# Design review: an antibody Fv against a YdhG-like domain-containing protein

The starting design is a 232-residue antibody Fv that sits across helices and neighbouring loops of its target, a YdhG-like domain-containing protein. All structures and binding effects here are computed predictions, not measurements.

Target sequence: MSDVQAYLDALPSVTRDSIDALRSIVKAAGPDLHESIKWNAPSFALDCEDRITLGVERKGGVRAVLHRGSKRVEDHFTFDDPDGLAKWPSPDRGVLIFADASAVNANRQSLKILFTRWLEATH

Starting design: VH: DVKLVESGGGLVKLGGSLKLSCAASGFDFLLYRMSWVRQTPEKRLELVATIKVTGNTAYHPDTMKGRFTISRDNAKNTLYLQMSSLKSEDTALYYCARVSLTRGLAMDYWGQGTTLTVSS VL: DVVMTQTPLSLPVSLGDPASISCRSSQSVVNKHGINFLHWYLQKPGQSPKLLIYKASNRASGVPDKFSGSGSGTDFTLKISRVEAEDQGVYFCSQSLQLPYTFGGGTKLEIK

Binder residues carry H: for the heavy chain or L: for the light chain, and target residues have no prefix. Numbering is sequential along each chain and follows no antibody scheme.

CDR-H1 and CDR-H2 lie along the helical stretch from K112 to E120. CDR-H3 sets H:L101 among L46, L119, E120 and H123, and H:T102 against the G30–L33 loop. The light chain meets an acidic patch formed by D47, C48 and E49. This design is the first template, meaning the best design so far, on which each trial is made.

## Trial 1: H:R33H and H:L105I

H:R33 in CDR-H1 forms a salt bridge with E120, and H:L105 in CDR-H3 rests against H123. Compared with the template, H:R33H with H:L105I produces much looser predicted binding, and both are dropped. No reliable bound structure emerges, so the effects of the histidine ring and the β-branched isoleucine cannot be separated.

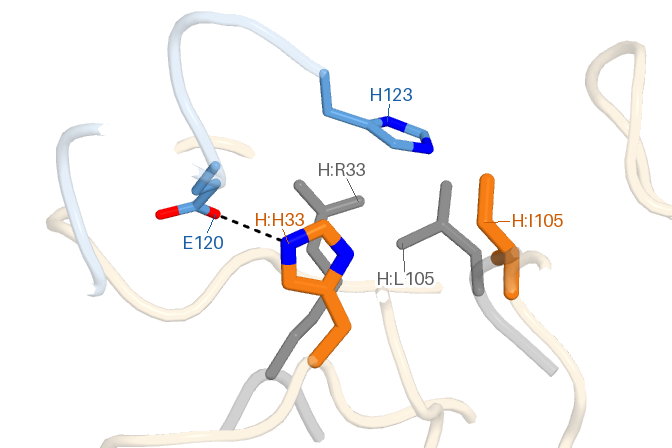
H:R33H and H:L105I near E120 and H123, with old side chains gray, new ones orange and target residues blue. Here and below, any dashes link polar atoms that lie close in one sampled model; the text goes by what most predictions agree on, which may be fewer bonds.

## Trial 2: H:T102F

H:T102 in CDR-H3 fits against G30, P31, D32 and L33 and hydrogen-bonds to the P31 backbone. The modelled interface after H:T102F is plausibly far less stable, and the template stands. The new contacts are uncertain, but phenylalanine lacks the hydroxyl and is probably too large for this close fit.

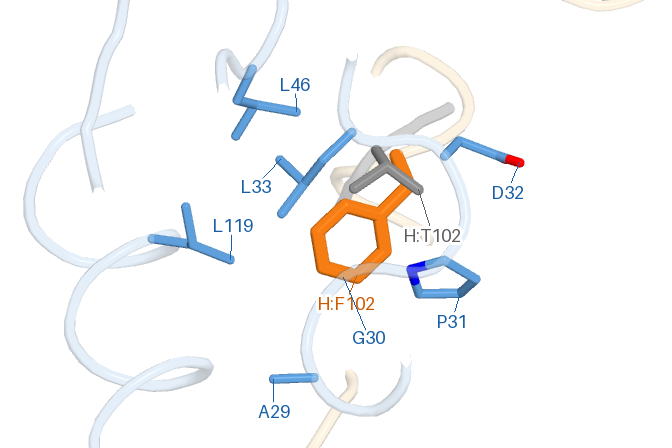
H:T102F beside the A29–L33 stretch, L46 and L119.

## Trial 3: H:R33H and H:T102F

These substitutions put rings in place of both the arginine paired with E120 and the threonine bonded to P31. Together they are expected to lower affinity sharply, and neither is kept. The binder has no dependable placement. H:T102F alone could account for the loss, and the histidine evidently does not rescue it.

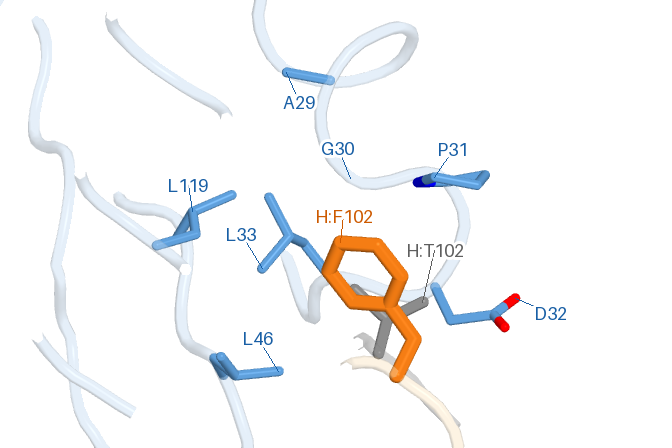
H:T102F with A29 through L33, L46 and L119.

## Trial 4: H:R33N and H:R103H

H:R33N replaces the partner of E120 with a short amide, while H:R103H replaces the CDR-H3 arginine that forms a salt bridge with D32. Predicted binding is far looser than for the template, which stays. No trustworthy pose is available. Removing this much positive charge opposite an acidic surface may matter, but neither substitution can be singled out.

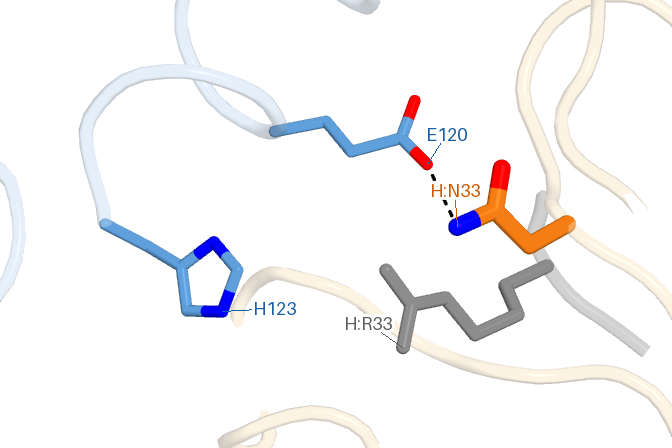
H:R33N near E120 and H123.

## Trial 5: H:L101F

H:L101 in CDR-H3 nestles among L46, L119, E120 and H123. With phenylalanine there, the computed interface is plausibly much less stable, so leucine stays. The complex cannot be modelled with confidence. Since both side chains are hydrophobic, the likely problem is fitting a broad, rigid ring into a space that suits leucine.

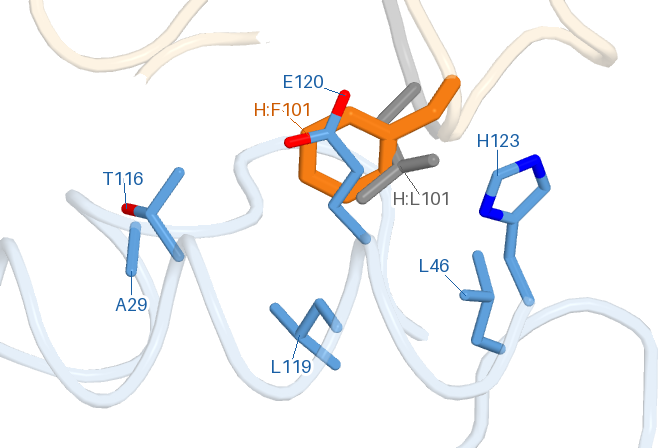
H:L101F among A29, L46, T116, L119, E120 and H123.

## Trial 6: H:L30E

H:L30 in CDR-H1 leans on I113 of the target helix. H:L30E is expected to raise affinity, and it enters the template. The glutamate keeps the I113 contact and adds a hydrogen bond to Q109, while L:F37 settles against H123. Its methylenes probably stand in for leucine as its carboxylate reaches a polar partner.

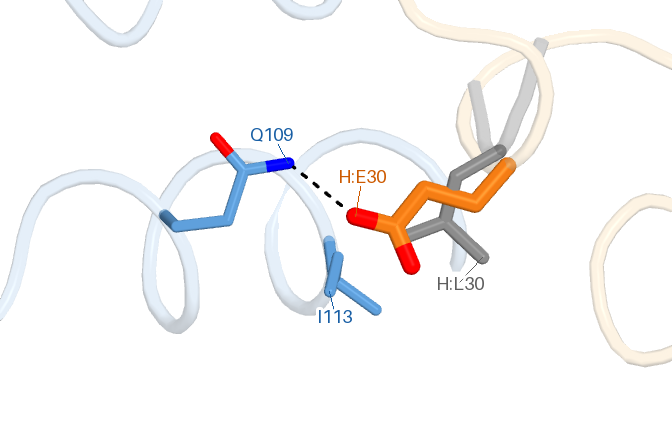
H:L30E beside Q109 and I113.

## Trial 7: H:D28E and L:L99K

H:D28 in CDR-H1, paired with K112 in the starting design, now only grazes Q109 and K112. L:L99 in CDR-L3 has no lasting target contact. H:D28E with L:L99K produces tighter predicted binding than the template, and both carry forward.

H:E28 forms a salt bridge with K112, while L:K99 finds no steady partner. Elsewhere H:R33 gains packing against E120, but H:E30 loses its packing with I113 and L:F37 with H123. Glutamate's longer reach is a plausible reason for the gain, although it is not tested alone.

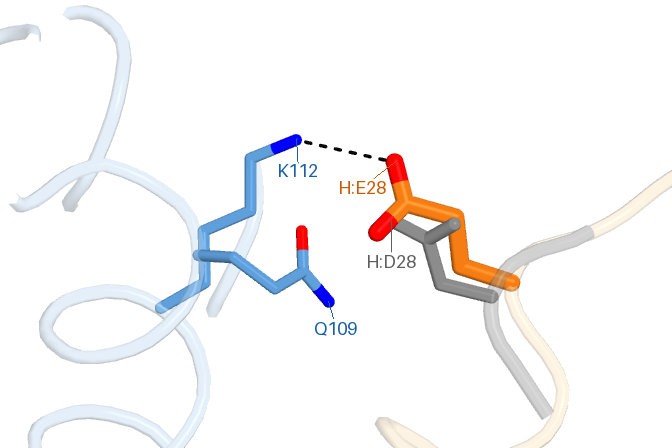
H:D28E beside Q109 and K112.

## Trial 8: H:T102S and L:F37H

H:T102S removes a methyl group next to the G30–L33 loop, and L:F37H alters a CDR-L1 ring that just brushes D47. The modelled interface is plausibly less stable, and the pair is set aside. Serine keeps the bond to the P31 backbone and the D32 contact but loses packing with G30, P31 and L33. L:H37 only skims D47 and H123. The missing methyl may explain the loss, though the histidine could contribute.

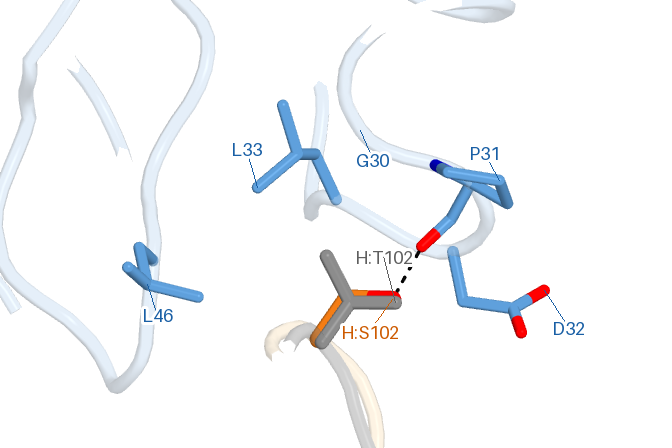
H:T102S with G30, P31, D32, L33 and L46.

## Trial 9: H:T102S and L:H33Y

The same serine at the G30–L33 loop now comes with a tyrosine for L:H33, a CDR-L1 residue that lies against C48 and E49 and hydrogen-bonds to E49. The pair is expected to lower affinity greatly, leaving the template unchanged. No credible binding geometry results. The drop exceeds that of trial 8, which suggests that tyrosine fits poorly here, at least alongside H:S102.

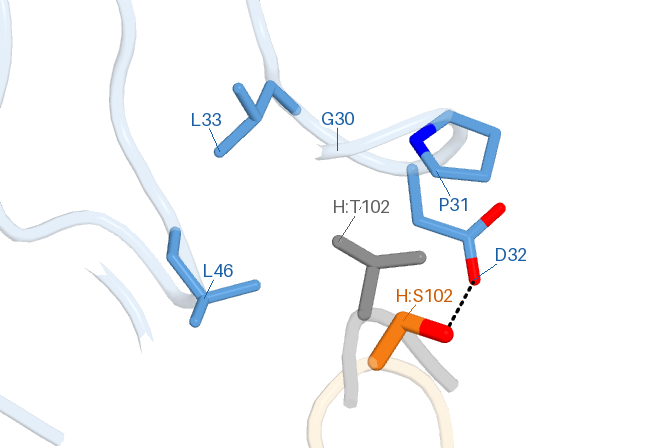
H:T102S beside the G30–L33 loop and L46.

## Trial 10: L:K55R

L:K55 in CDR-L2 forms a salt bridge with D47. Relative to the template, L:K55R produces looser predicted binding, so lysine remains. The arginine hardly meets D47, and H:R33 loses its packing against E120. Because the charge is unchanged, the broad guanidinium probably cannot take up the position of lysine's compact amine.

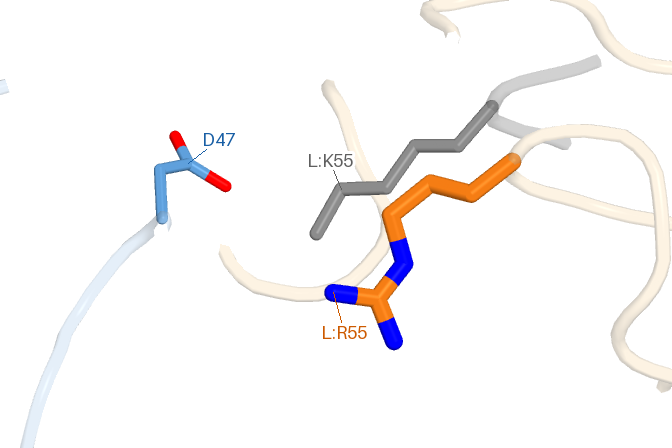
L:K55R near D47.

## Trial 11: H:R33W and L:I35V

H:R33 lies against E120 and pairs with its charge, while L:I35 in CDR-L1 rests on D47. After H:R33W and L:I35V, the computed interface is plausibly far less stable, and both are discarded. The pose is too uncertain to read. Tryptophan may crowd the space near E120, but a cost from the shorter valine cannot be excluded.

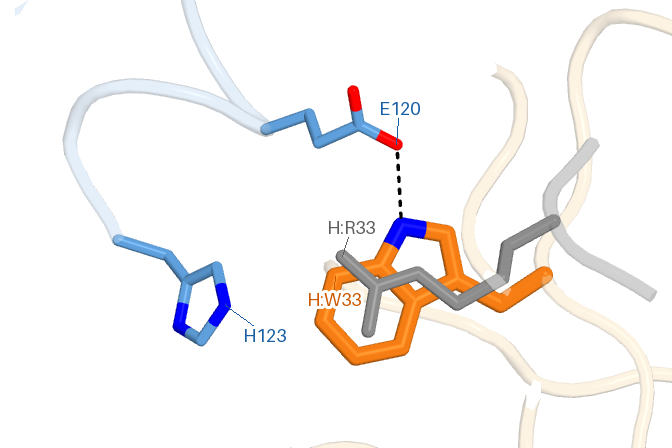
H:R33W near E120 and H123.

## Trial 12: H:R33A

H:R33A cuts the arginine that packs and pairs with E120 back to a methyl group. It is expected to raise affinity and joins the template. Alanine scarcely reaches E120, but the backbone of H:T54 now hydrogen-bonds to that glutamate. Clearing the space may let E120 settle against CDR-H2. The salt bridge thus appears dispensable, and its loss alone is unlikely to explain the earlier results with histidine, asparagine and tryptophan.

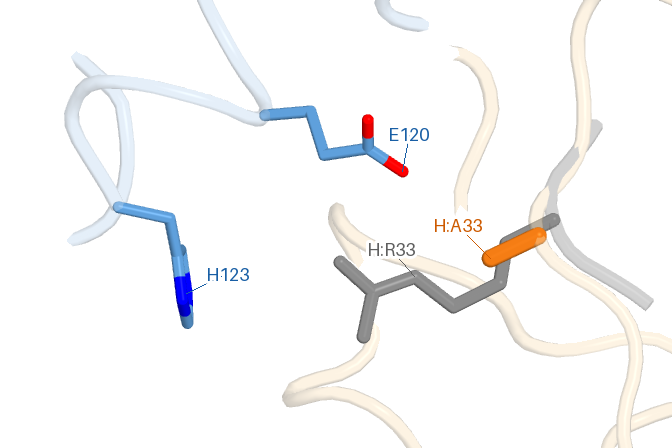
H:R33A near E120 and H123.

## Trial 13: L:K32R and L:F37Y

In CDR-L1, L:K32 forms a salt bridge with E49, and L:F37 makes only glancing contact with D47 and H123. L:K32R with L:F37Y produces tighter predicted binding than the template, and both are kept. Arginine preserves the E49 bridge, while tyrosine hydrogen-bonds to D47 and rests against H123. The added hydroxyl plausibly anchors the ring, though the gain belongs to the pair.

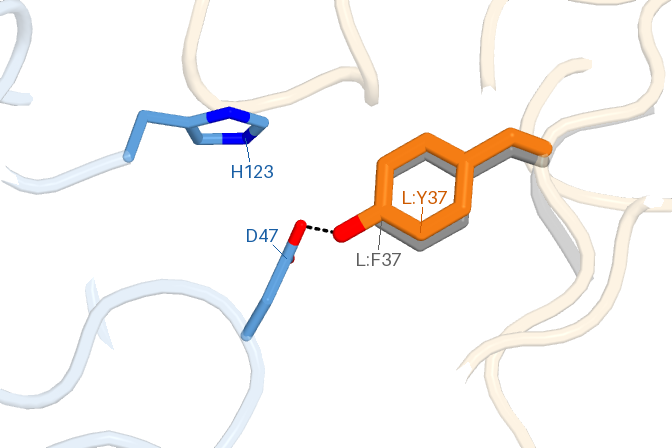
L:F37Y with D47 and H123.

## Trial 14: H:T54S and H:A58S

In CDR-H2, H:T54 touches R117 and bonds to E120 through its backbone, while H:A58 has no persistent target contact. With serine at both positions, the modelled interface is plausibly more stable, and this becomes the template. H:S54 retains the backbone bond but gives up the R117 packing, and H:S58 gains no steady partner. These contacts do not explain the improvement.

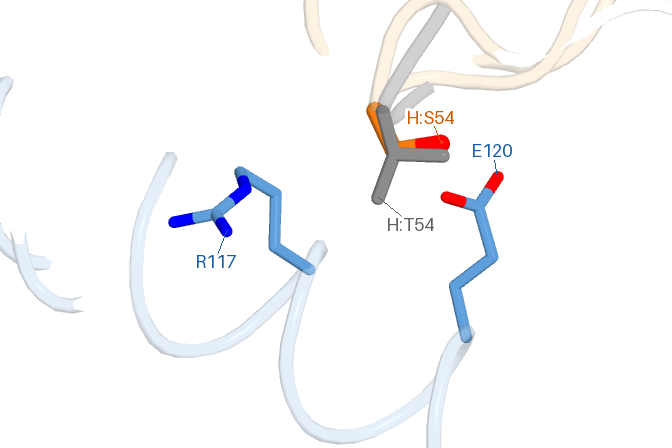
H:T54S beside R117 and E120.

## Trial 15: L:H33N

L:H33 sits against C48 and E49 and hydrogen-bonds to the latter. L:H33N is expected to leave affinity about intact, and the template keeps histidine. Asparagine holds the C48 contact and the E49 bond, and trades packing against E49 for a hydrogen bond to the D47 backbone. Either compact polar side chain seems able to fill this role.

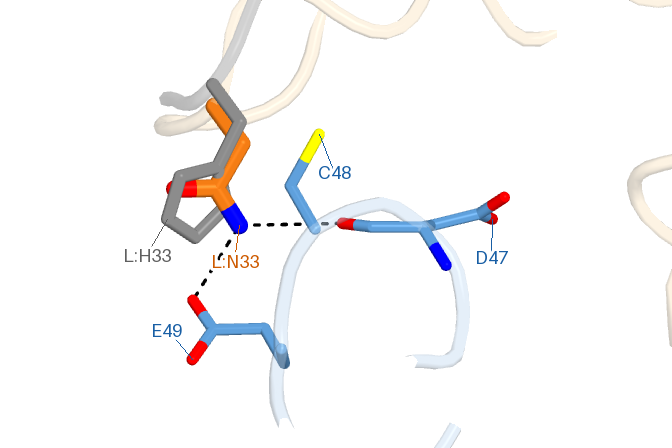
L:H33N beside D47, C48 and E49.

## Trial 16: H:L101Q and L:Y37K

H:L101 contacts L46, L119, E120 and H123, while L:Y37 bonds to D47 and leans on H123. H:L101Q with L:Y37K produces looser predicted binding than the template, and neither is adopted.

Glutamine stays against L119 and E120, hydrogen-bonds to the T116 and E120 backbones, and bonds to H123 through its own backbone. Lysine forms a salt bridge with D47, and H:S54 gains a hydrogen bond to E120. However, the substituted positions lose their packing with L46 and H123, as L:H33 does with C48. The new polar bonds probably fail to repay the lost packing and the cost of shedding water.

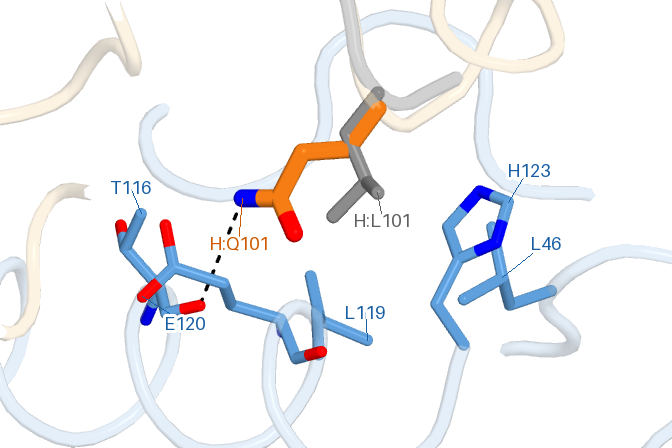
H:L101Q among L46, T116, L119, E120 and H123.

## The resulting design

The best design overall is the template from trial 14, carrying H:D28E, H:L30E, H:R33A, H:T54S, H:A58S, L:K32R, L:F37Y and L:L99K. It is predicted to bind far better than the starting design, and its interface is modelled with confidence.

Final design: VH: DVKLVESGGGLVKLGGSLKLSCAASGFEFELYAMSWVRQTPEKRLELVATIKVSGNTSYHPDTMKGRFTISRDNAKNTLYLQMSSLKSEDTALYYCARVSLTRGLAMDYWGQGTTLTVSS VL: DVVMTQTPLSLPVSLGDPASISCRSSQSVVNRHGINYLHWYLQKPGQSPKLLIYKASNRASGVPDKFSGSGSGTDFTLKISRVEAEDQGVYFCSQSLQKPYTFGGGTKLEIK

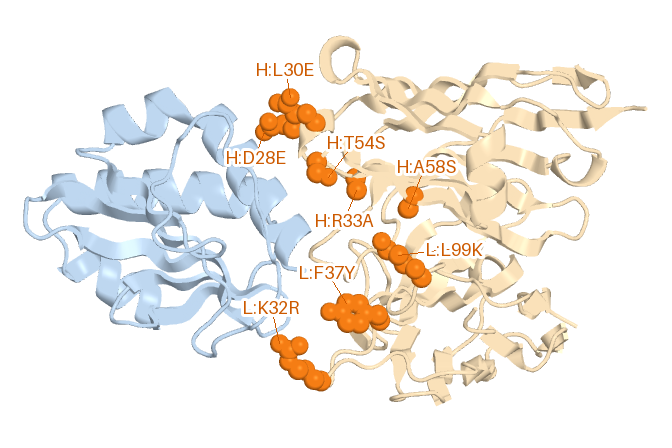
The whole final complex, with the target pale blue, the binder pale orange and side chains that differ from the start as orange spheres.

## What this target wants from a binder

In CDR-H3, the predictions favor a close fit by moderately sized side chains: H:L101 against L46 and L119, and H:T102 supplying both packing and a hydrogen bond at P31. Phenylalanine is strongly disfavored at either position. H:L101Q and H:T102S also look unfavorable, though they appear only in pairs. H:R103 at D32 and H:L105 at H123 complete this region, but neither is varied alone.

Along the helix, the predictions favor glutamates at H:28 and H:30, facing K112 and Q109. They also favor alanine at H:33, with E120 held by the CDR-H2 backbone. Histidine, asparagine and tryptophan at H:33 occur only in unfavorable pairs, so their own effects remain unknown.

At the D47–E49 patch, the favored design offers positive charges and hydrogen-bond donors: arginine at L:32, histidine or asparagine at L:33, tyrosine at L:37 and lysine at L:55. The predictions argue against arginine at L:55 and, less firmly, tyrosine at L:33. Across the site, they favor adding polar contacts around CDR-H3 while leaving its packing undisturbed.